Client: The target is a DUF1524 domain-containing protein from Actinomycetota, and the binder is a nanobody. Every structure and every effect on binding discussed here comes from a prediction model, not from a laboratory test.
Target sequence: MAAHTGYSRAKFSSGWGSIAQGDRTCDLRNYILTRDLTKITRKAYDWCLVATGDLKDPYTGKLIHFVRGVKTSNAVQIDHVVALSNAWGTGAQRISETSRYQLANDPLNLLAVDGPTNSSKSDKDASLFLPRVGYQCKYVARQLAVKKRYKLWVTSPEKSAMLRVLNTCPKQNLP
Starting nanobody, each chain numbered sequentially from its first residue: DVQLQASGGGSVQAGGSLRLSCVASQNILYYYPMGWYRQVPGSQRERVALIWFDKTKYAGSVEGRFTISRDNAKNSIYLQMNNLKPEDSAVYYCRAQTVFTYWGQGTQVTVSS

The two are predicted to dock like this:
Amino acid sequence: MAAHTGYSRAKFSSGWGSIAQGDRTCDLRNYILTRDLTKITRKAYDWCLVATGDLKDPYTGKLIHFVRGVKTSNAVQIDHVVALSNAWGTGAQRISETSRYQLANDPLNLLAVDGPTNSSKSDKDASLFLPRVGYQCKYVARQLAVKKRYKLWVTSPEKSAMLRVLNTCPKQNLP
Amino acid sequence: DVQLQASGGGSVQAGGSLRLSCVASQNILYYYPMGWYRQVPGSQRERVALIWFDKTKYAGSVEGRFTISRDNAKNSIYLQMNNLKPEDSAVYYCRAQTVFTYWGQGTQVTVSS
Repeated sequence: MAAHTGYSRAKFSSGWGSIAQGDRTCDLRNYILTRDLTKITRKAYDWCLVATGDLKDPYTGKLIHFVRGVKTSNAVQIDHVVALSNAWGTGAQRISETSRYQLANDPLNLLAVDGPTNSSKSDKDASLFLPRVGYQCKYVARQLAVKKRYKLWVTSPEKSAMLRVLNTCPKQNLP
Repeated sequence: DVQLQASGGGSVQAGGSLRLSCVASQNILYYYPMGWYRQVPGSQRERVALIWFDKTKYAGSVEGRFTISRDNAKNSIYLQMNNLKPEDSAVYYCRAQTVFTYWGQGTQVTVSS
């Protein structure tokens, strides 16, 4: 684990980037909400903005009804599946600023999840946080895909935890 | 550093079919919006077909004749082009969009009368 000195979220991105969604360009938060929620509605004044939708939370399995609003939006958060702080300590400080920006805004590394569970996950790796059993194989495979893409390493405890999960999923492919 | 390799172009008579392929360097196609574009000399590239998640969208001029599809196991997208017309002649490019745009090299499609 490299030192955490110099880490800040601004080293990766200052807010969400933008990405194509059909013939429109939307911010990454709303792009991921569109991908991960069902039964979505949109704001009339801005089609990119998801107003409501249902999330089958991959981390807990709970069904969460998302409603956009000052008091309600945080019930569903966009998780960096490989947390930015963990990425910094496992090699992201050695890659370009452009690559860090892509890592923070990469749909591969982004997932709509239960807000409280996301807060509990924080910057933990797989040795300290795993989702519900039914998602663990996909979760570990996804983290490995992100780390491979951005030339990040895994720590020894992280590797051990990942291998224990993967031994239960002989047909899991990297996403 | 997403790399895209387009292929499958060629010459065909009007009414014929061609299938274009675009192979990505990594298994990223499900997560990135992708598309096919085409260009004739002296014109801007025009959008032909888009795919993102499980959704597709087509230019009006090709709808009903062209089909974009994805094979995540082969890291590929395809453009099946049926009932080809001379006006479909162009260089075809595949595109992947993250927060940056990546283009494949073009493949020439020529449809003769």
Take that nanobody as the template. Would Y to F at position 31 with P to T at position 33, both in CDR1, likely compromise its hold on the target?

Consultant: Unlikely; the hold is predicted to tighten, so this mutant becomes the template. Binder Y31 lies against target P107, L108, R142 and P175. F31 keeps P107 and L108, and its backbone gains a hydrogen bond to target Y31. P33 rests on target I19, A20 and Y31, whereas T33 hydrogen-bonds to the backbone of A20 and G22. A plausible reason is that threonine brings a hydroxyl that proline lacks, though the pair can't be separated.

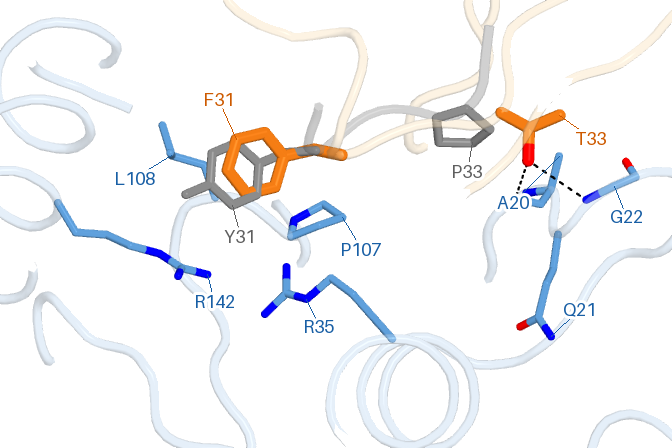
Y31F and P33T, with the old side chains in gray, the new ones in orange and target residues including A20, G22, P107 and L108 in blue. Here and below, any dashes link polar atoms that lie close in one sampled model; the description keeps to bonds found in a majority of the models.

Client: Identify the impact of K to R at position 57, in CDR2, on the binding strength of this binder.

Consultant: Predicted binding strength is essentially unaffected, and the template stays as it is. K57 packs against target D23 and forms a salt bridge with it, and R57 does both as well. The likely reason is that either side chain brings the positive charge that an aspartate attracts.

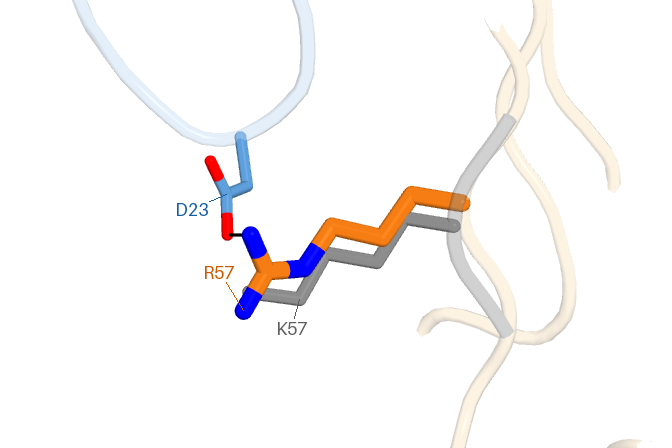
K57R beside target D23.

Client: Is binding lost with Q to Y at position 26, in CDR1, and W to T at position 52, in CDR2?

Consultant: Yes, predicted binding declines steeply, and the template is kept. Q26 hydrogen-bonds to target R149, and W52 covers target Q21 and G22. For the mutant, the model finds no placement it trusts, so there are no new contacts to compare. Threonine offers far less surface than tryptophan, which may be part of the cause, but the Q26 edit could also contribute.

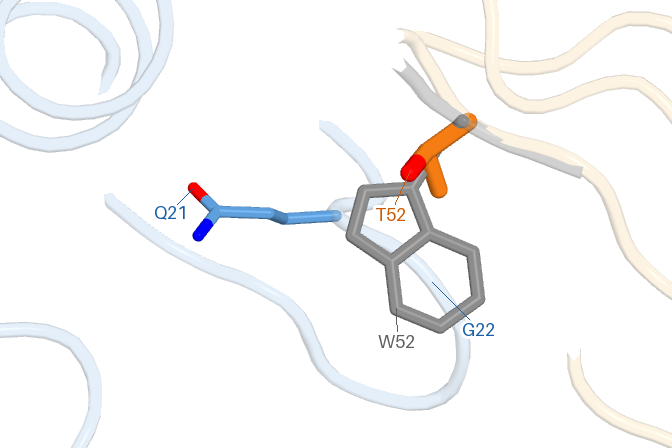
W52T laid onto the earlier design's pose, near target Q21 and G22.

Client: Would T to M at position 98, in CDR3, likely compromise the hold of the binder on the target?

Consultant: Yes, the predicted hold is badly compromised, and the template stands. T98 only grazes target I19, and with methionine the model no longer settles on a reliable pose. Methionine is bulkier and lacks the hydroxyl, but the template's contacts don't explain so large a fall.

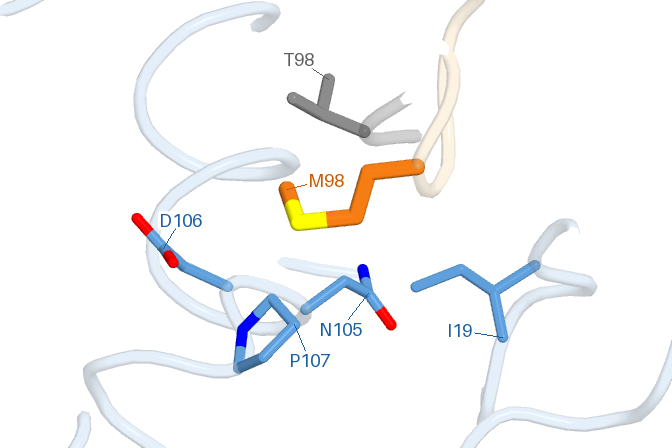
T98M, with target I19, N105, D106 and P107.

Client: Identify the impact of W to Q at position 52 and F to T at position 100, in CDR3, on binding strength.

Consultant: Predicted binding strength decreases greatly, so neither edit is carried forward. W52 sits on target Q21 and G22, while F100 packs against target T98 and Q102. The mutant yields no dependable pose. Both edits swap an aromatic ring for a smaller polar group, which probably costs buried surface; how much each contributes is unknown.

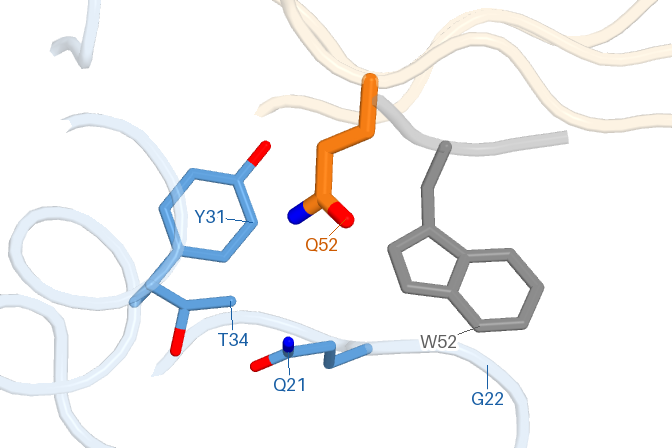
W52Q, with target Q21, G22, Y31 and T34.

Client: Is binding lost with I to K at position 28, in CDR1, and F to G at position 53, in CDR2?

Consultant: Yes, a large decline is predicted, and the template is unchanged. I28 makes only marginal contact with target R149, but F53 lies across target Y31, T34 and R35. Again the model can't place the mutant with confidence. Glycine has no side chain to fill the space of phenylalanine, a likely factor, though the lysine may matter too.

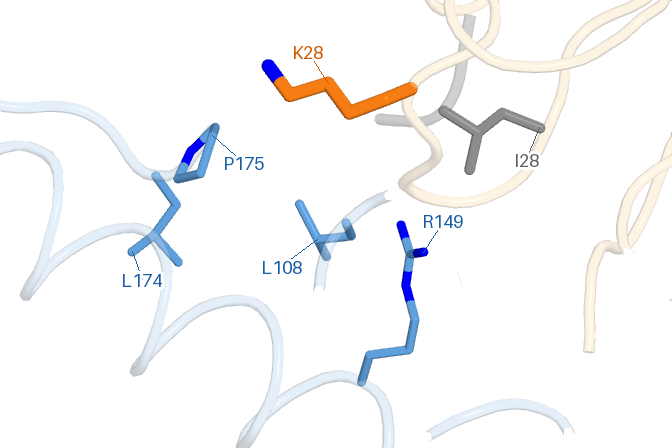
I28K, with target L108, R149, L174 and P175.

Client: Would W to N at position 52, on its own, likely compromise the hold?

Consultant: Yes, severely, by the prediction, and the template keeps its tryptophan. With asparagine in place of the ring that covers target Q21 and G22, the pose is no longer reliable. Here nothing else changes, so the loss belongs to this position. Asparagine is small and polar, and probably can't replace the broad aromatic surface.

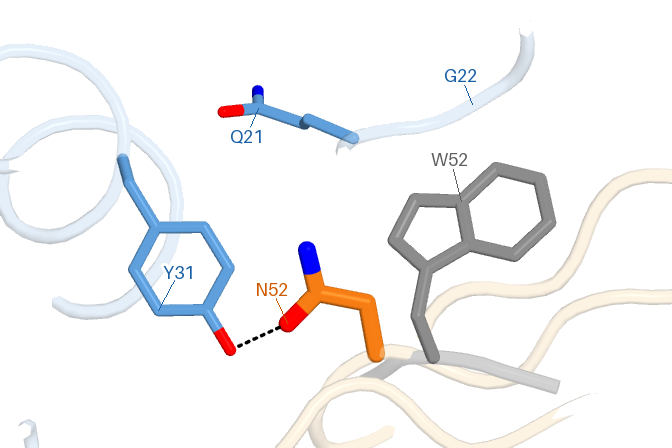
W52N, with target Q21, G22 and Y31.

Client: Identify the impact of I to K at position 28 and Y to K at position 32, both in CDR1, on binding strength.

Consultant: Predicted binding strength drops sharply, and the mutant is set aside. Y32 packs against target I19 and P107 and hydrogen-bonds to target D106 and R149; I28 sits at the edge of R149. No trustworthy pose emerges with the two lysines. They place extra positive charge near an arginine, which may repel it, but the edits can't be judged separately.

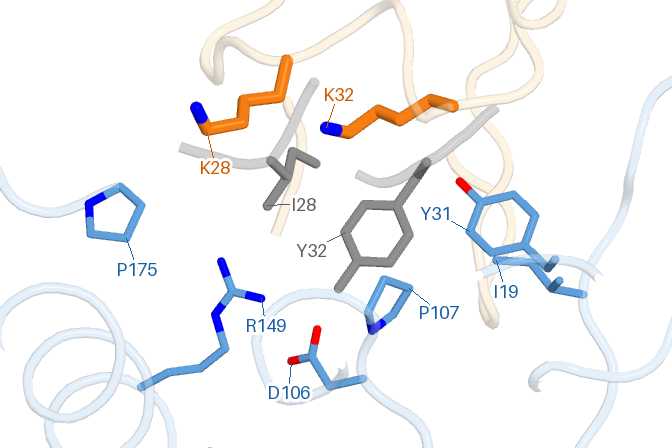
I28K and Y32K, with target residues including I19, D106, P107 and R149.

Client: Is binding lost with F to V at position 53?

Consultant: Yes, predicted binding falls a long way, and the template remains. F53 packs on target Y31, T34 and R35, while V53 only brushes Y31. A hydrogen bond from binder Y102 to target Q102 appears, yet the prediction is still much poorer. Valine is hydrophobic too, so the shortfall is probably one of size and aromatic surface.

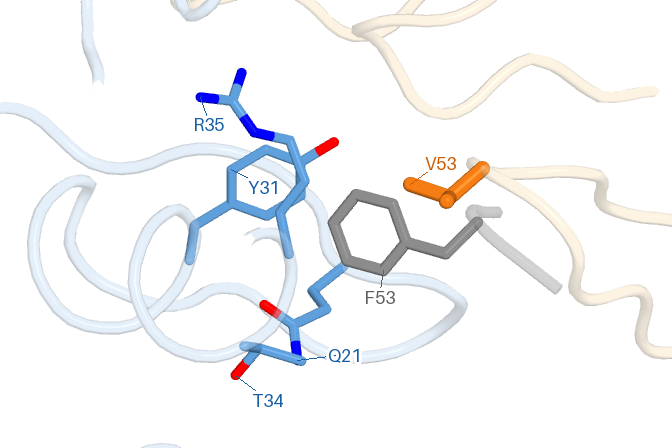
F53V, with target Q21, Y31, T34 and R35.

Client: Would I to V at position 28 likely compromise the hold of the binder on the target?

Consultant: Unlikely; the hold is predicted to tighten, and V28 enters the template. I28 hardly meets target R149, whereas V28 packs against both L108 and R149. Nearby, binder Q26 also comes to rest on R149. The slightly smaller hydrophobic side chain may simply fit better here.

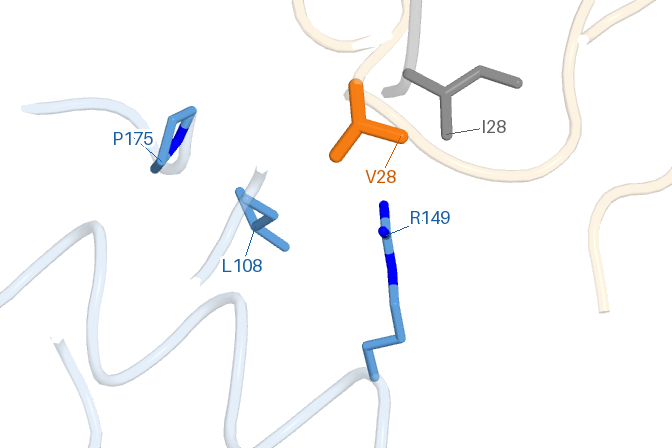
I28V, with target L108, R149 and P175.

Client: Identify the impact of Y to F at position 32 on binding strength.

Consultant: Predicted binding strength decreases greatly, so Y32 stays in the template. Y32 hydrogen-bonds to target D106 and R149 and packs on P107. F32 still packs on P107, and on I19 as well, but both hydrogen bonds are gone. Contacts from binder Q26, V28 and Y30 to the target also thin out. The lost hydroxyl is the likely cause, since the ring itself is retained.

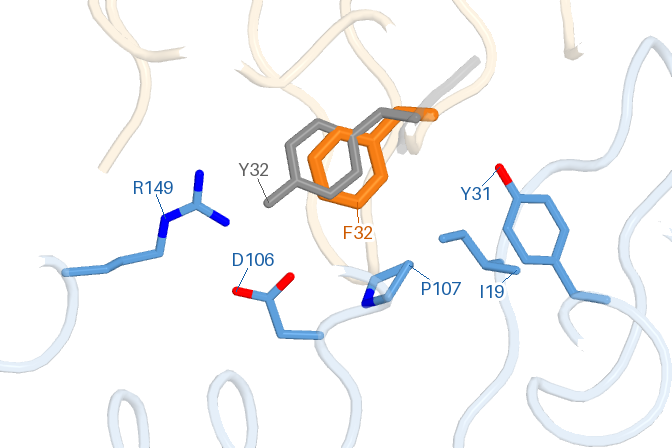
Y32F, with target I19, Y31, D106, P107 and R149.

Client: Is binding lost with T to A at position 98 and Y to F at position 102, both in CDR3?

Consultant: Yes, predicted binding declines, and the template is retained. Little changes on the spot: A98 skims target I19 and A20 where T98 skims I19, and position 102 stays at the fringe of target Q102. Binder V28 loses its packing on L108. Both edits remove a hydroxyl, but these contacts don't really account for the decline.

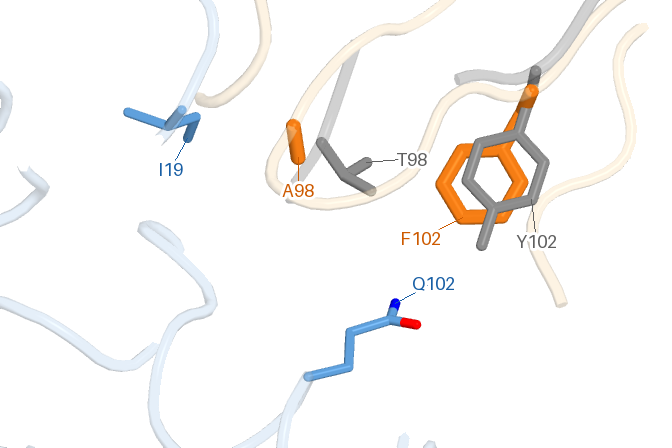
T98A and Y102F, with target I19 and Q102.

Client: Would Y to N at position 30 with F to Y at position 31, both in CDR1, likely compromise the hold?

Consultant: Yes, the predicted hold weakens, and the template is unchanged. Y30 packs on target R35, while N30 has no lasting contact. At position 31 the backbone hydrogen bond to target Y31 survives, as does packing on P107 and L108, but contact with R35, R142 and P175 goes. Asparagine's smaller, non-aromatic side chain may explain some of this; the pair leaves the shares open.

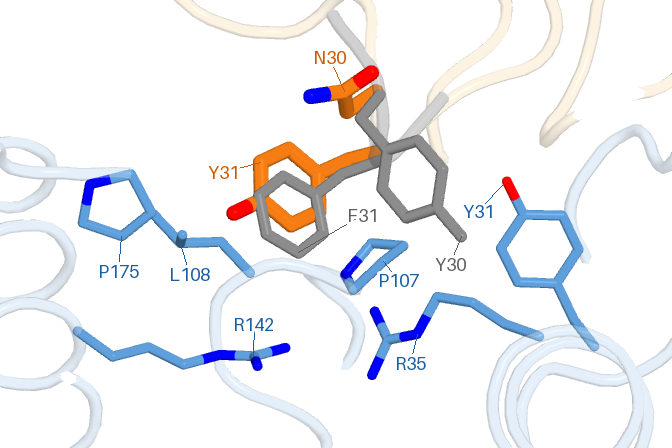
Y30N and F31Y, with target residues including R35, P107, L108 and R142.

Client: Identify the impact of L to I at position 50 and W to I at position 52, both in CDR2, on binding strength.

Consultant: Predicted binding strength decreases greatly, and the template stays. I50 keeps target G22 but loses D23. I52 touches Q21 and Y31 rather than Q21 and G22. Binder T33 loses its contacts with G22 and its packing on A20. Isoleucine is hydrophobic but not aromatic, so it probably can't cover what tryptophan covers, though the L50 edit may add to the loss.

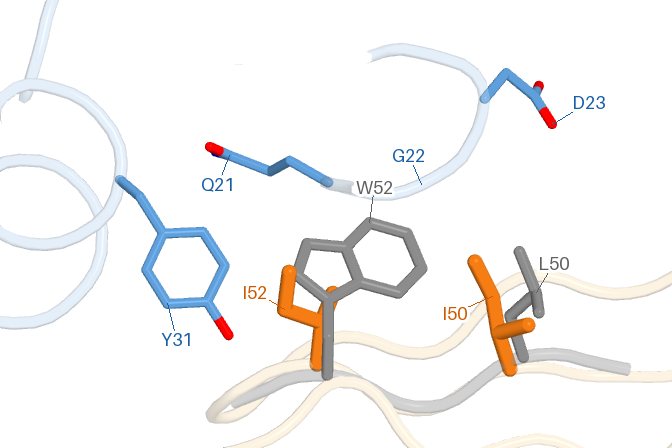
L50I and W52I, with target Q21, G22, D23 and Y31.

Client: Is binding lost with F to Y at position 31 and T to D at position 33?

Consultant: Yes, predicted binding declines, and neither edit is kept. The nanobody also sits differently on the target. T33 hydrogen-bonds to the backbone of A20 and G22; D33 instead bonds to target Y31 and forms a salt bridge with target R35. Binder Y31 now packs on L108 and A145. The negative charge of aspartate may be drawn to R35 at the expense of the original fit.

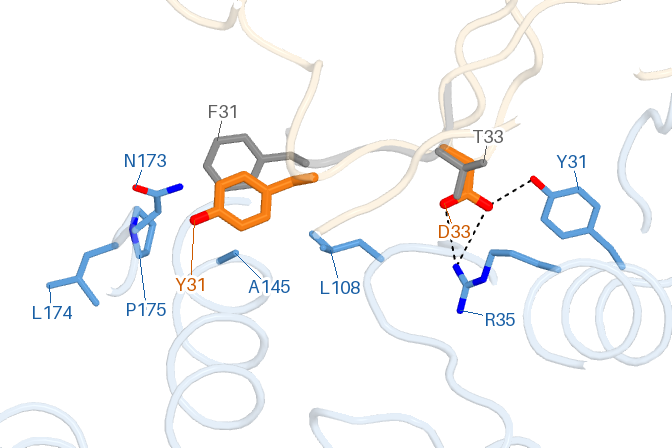
F31Y and T33D, with the old binder laid onto the new pose, near target residues including Y31, R35, L108 and A145.

Client: Would V to I at position 99 with Y to R at position 102, both in CDR3, likely compromise the hold?

Consultant: Unlikely; the predicted hold stays about the same, and the template isn't replaced. I99 packs on target Y101, Q102 and N105 exactly as V99 does, and position 102 has only a faint contact with Q102 either way. Valine and isoleucine are similar hydrophobic side chains, which fits the flat result.

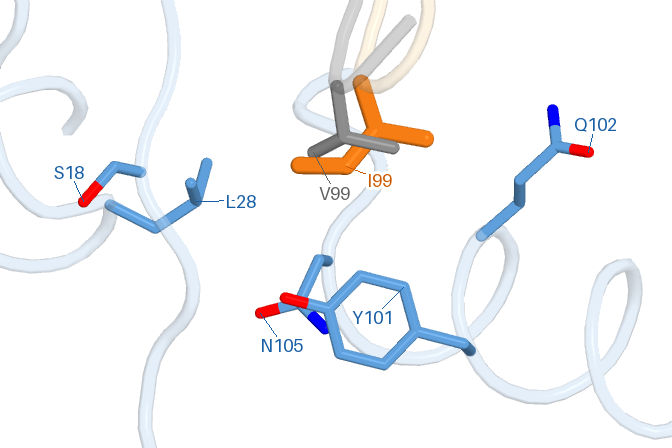
V99I, with target S18, L28, Y101, Q102 and N105.

Client: Identify the impact of F to Y at position 31 and M to V at position 34, both in CDR1, on binding strength.

Consultant: Predicted binding strength increases, and this mutant becomes the template. Y31 keeps the backbone hydrogen bond to target Y31 and the packing on P107, L108 and R142, but gives up R35 and P175. Position 34 has no steady target contact before or after. Elsewhere, binder D1 gains a salt bridge with R149 and a hydrogen bond to Q102, which T98 also reaches. The opposite charges of D1 and R149 may help, but neither edit can be credited alone.

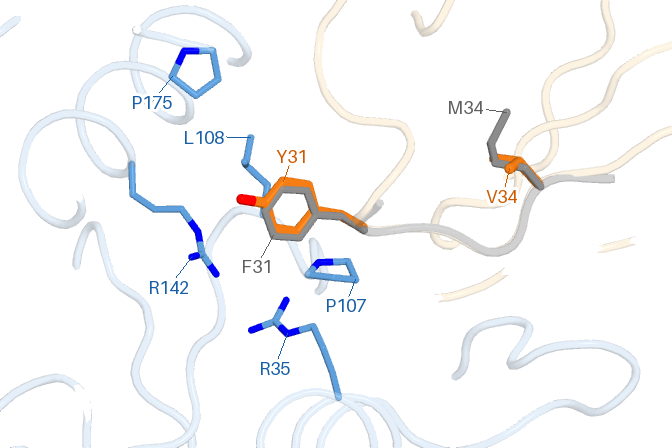
F31Y and M34V, with target R35, P107, L108, R142 and P175.

Client: Which design stands at the end?

Consultant: That last mutant, predicted to bind far better than the starting nanobody. It differs from the start by I28V, P33T and M34V, with position 31 back to tyrosine.
Final nanobody: DVQLQASGGGSVQAGGSLRLSCVASQNVLYYYTVGWYRQVPGSQRERVALIWFDKTKYAGSVEGRFTISRDNAKNSIYLQMNNLKPEDSAVYYCRAQTVFTYWGQGTQVTVSS

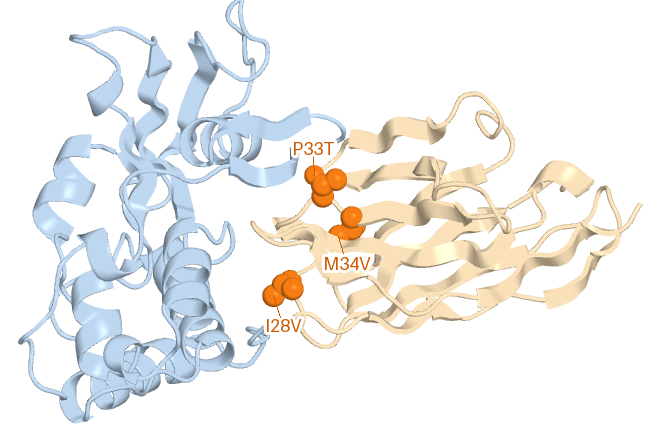
The whole final complex, with the target in pale blue, the binder in pale orange and the side chains that differ from the start as orange spheres.

Client: So what does this target want from a binder?

Consultant: The predictions favor large aromatic side chains in CDR2. W52 covers target Q21 and G22, and asparagine alone there is very costly; threonine, glutamine and isoleucine also fail, though each in a pair. F53 covers target Y31, T34 and R35, and even valine is too little. Y32 needs its hydroxyl as well as its ring, because it hydrogen-bonds to target D106.

Charge should match the surface. Position 57 wants a positive side chain, lysine or arginine, facing target D23. Near target R149, valine at position 28 is favored over isoleucine, and lysine is best avoided, although it appears only in failing pairs. D1 makes a favorable-looking salt bridge with R149.

At position 33, threonine suits the backbone of target A20 and G22; proline and aspartate look poorer, with the doubt that position 31 changes each time too. Position 31 accepts tyrosine or phenylalanine, each present in an improved pair. In CDR3, keep T98, since methionine alone is very damaging, and keep a hydrophobic side chain at 99, where valine and isoleucine look interchangeable. F100 is worth keeping, but its only test comes alongside a W52 edit.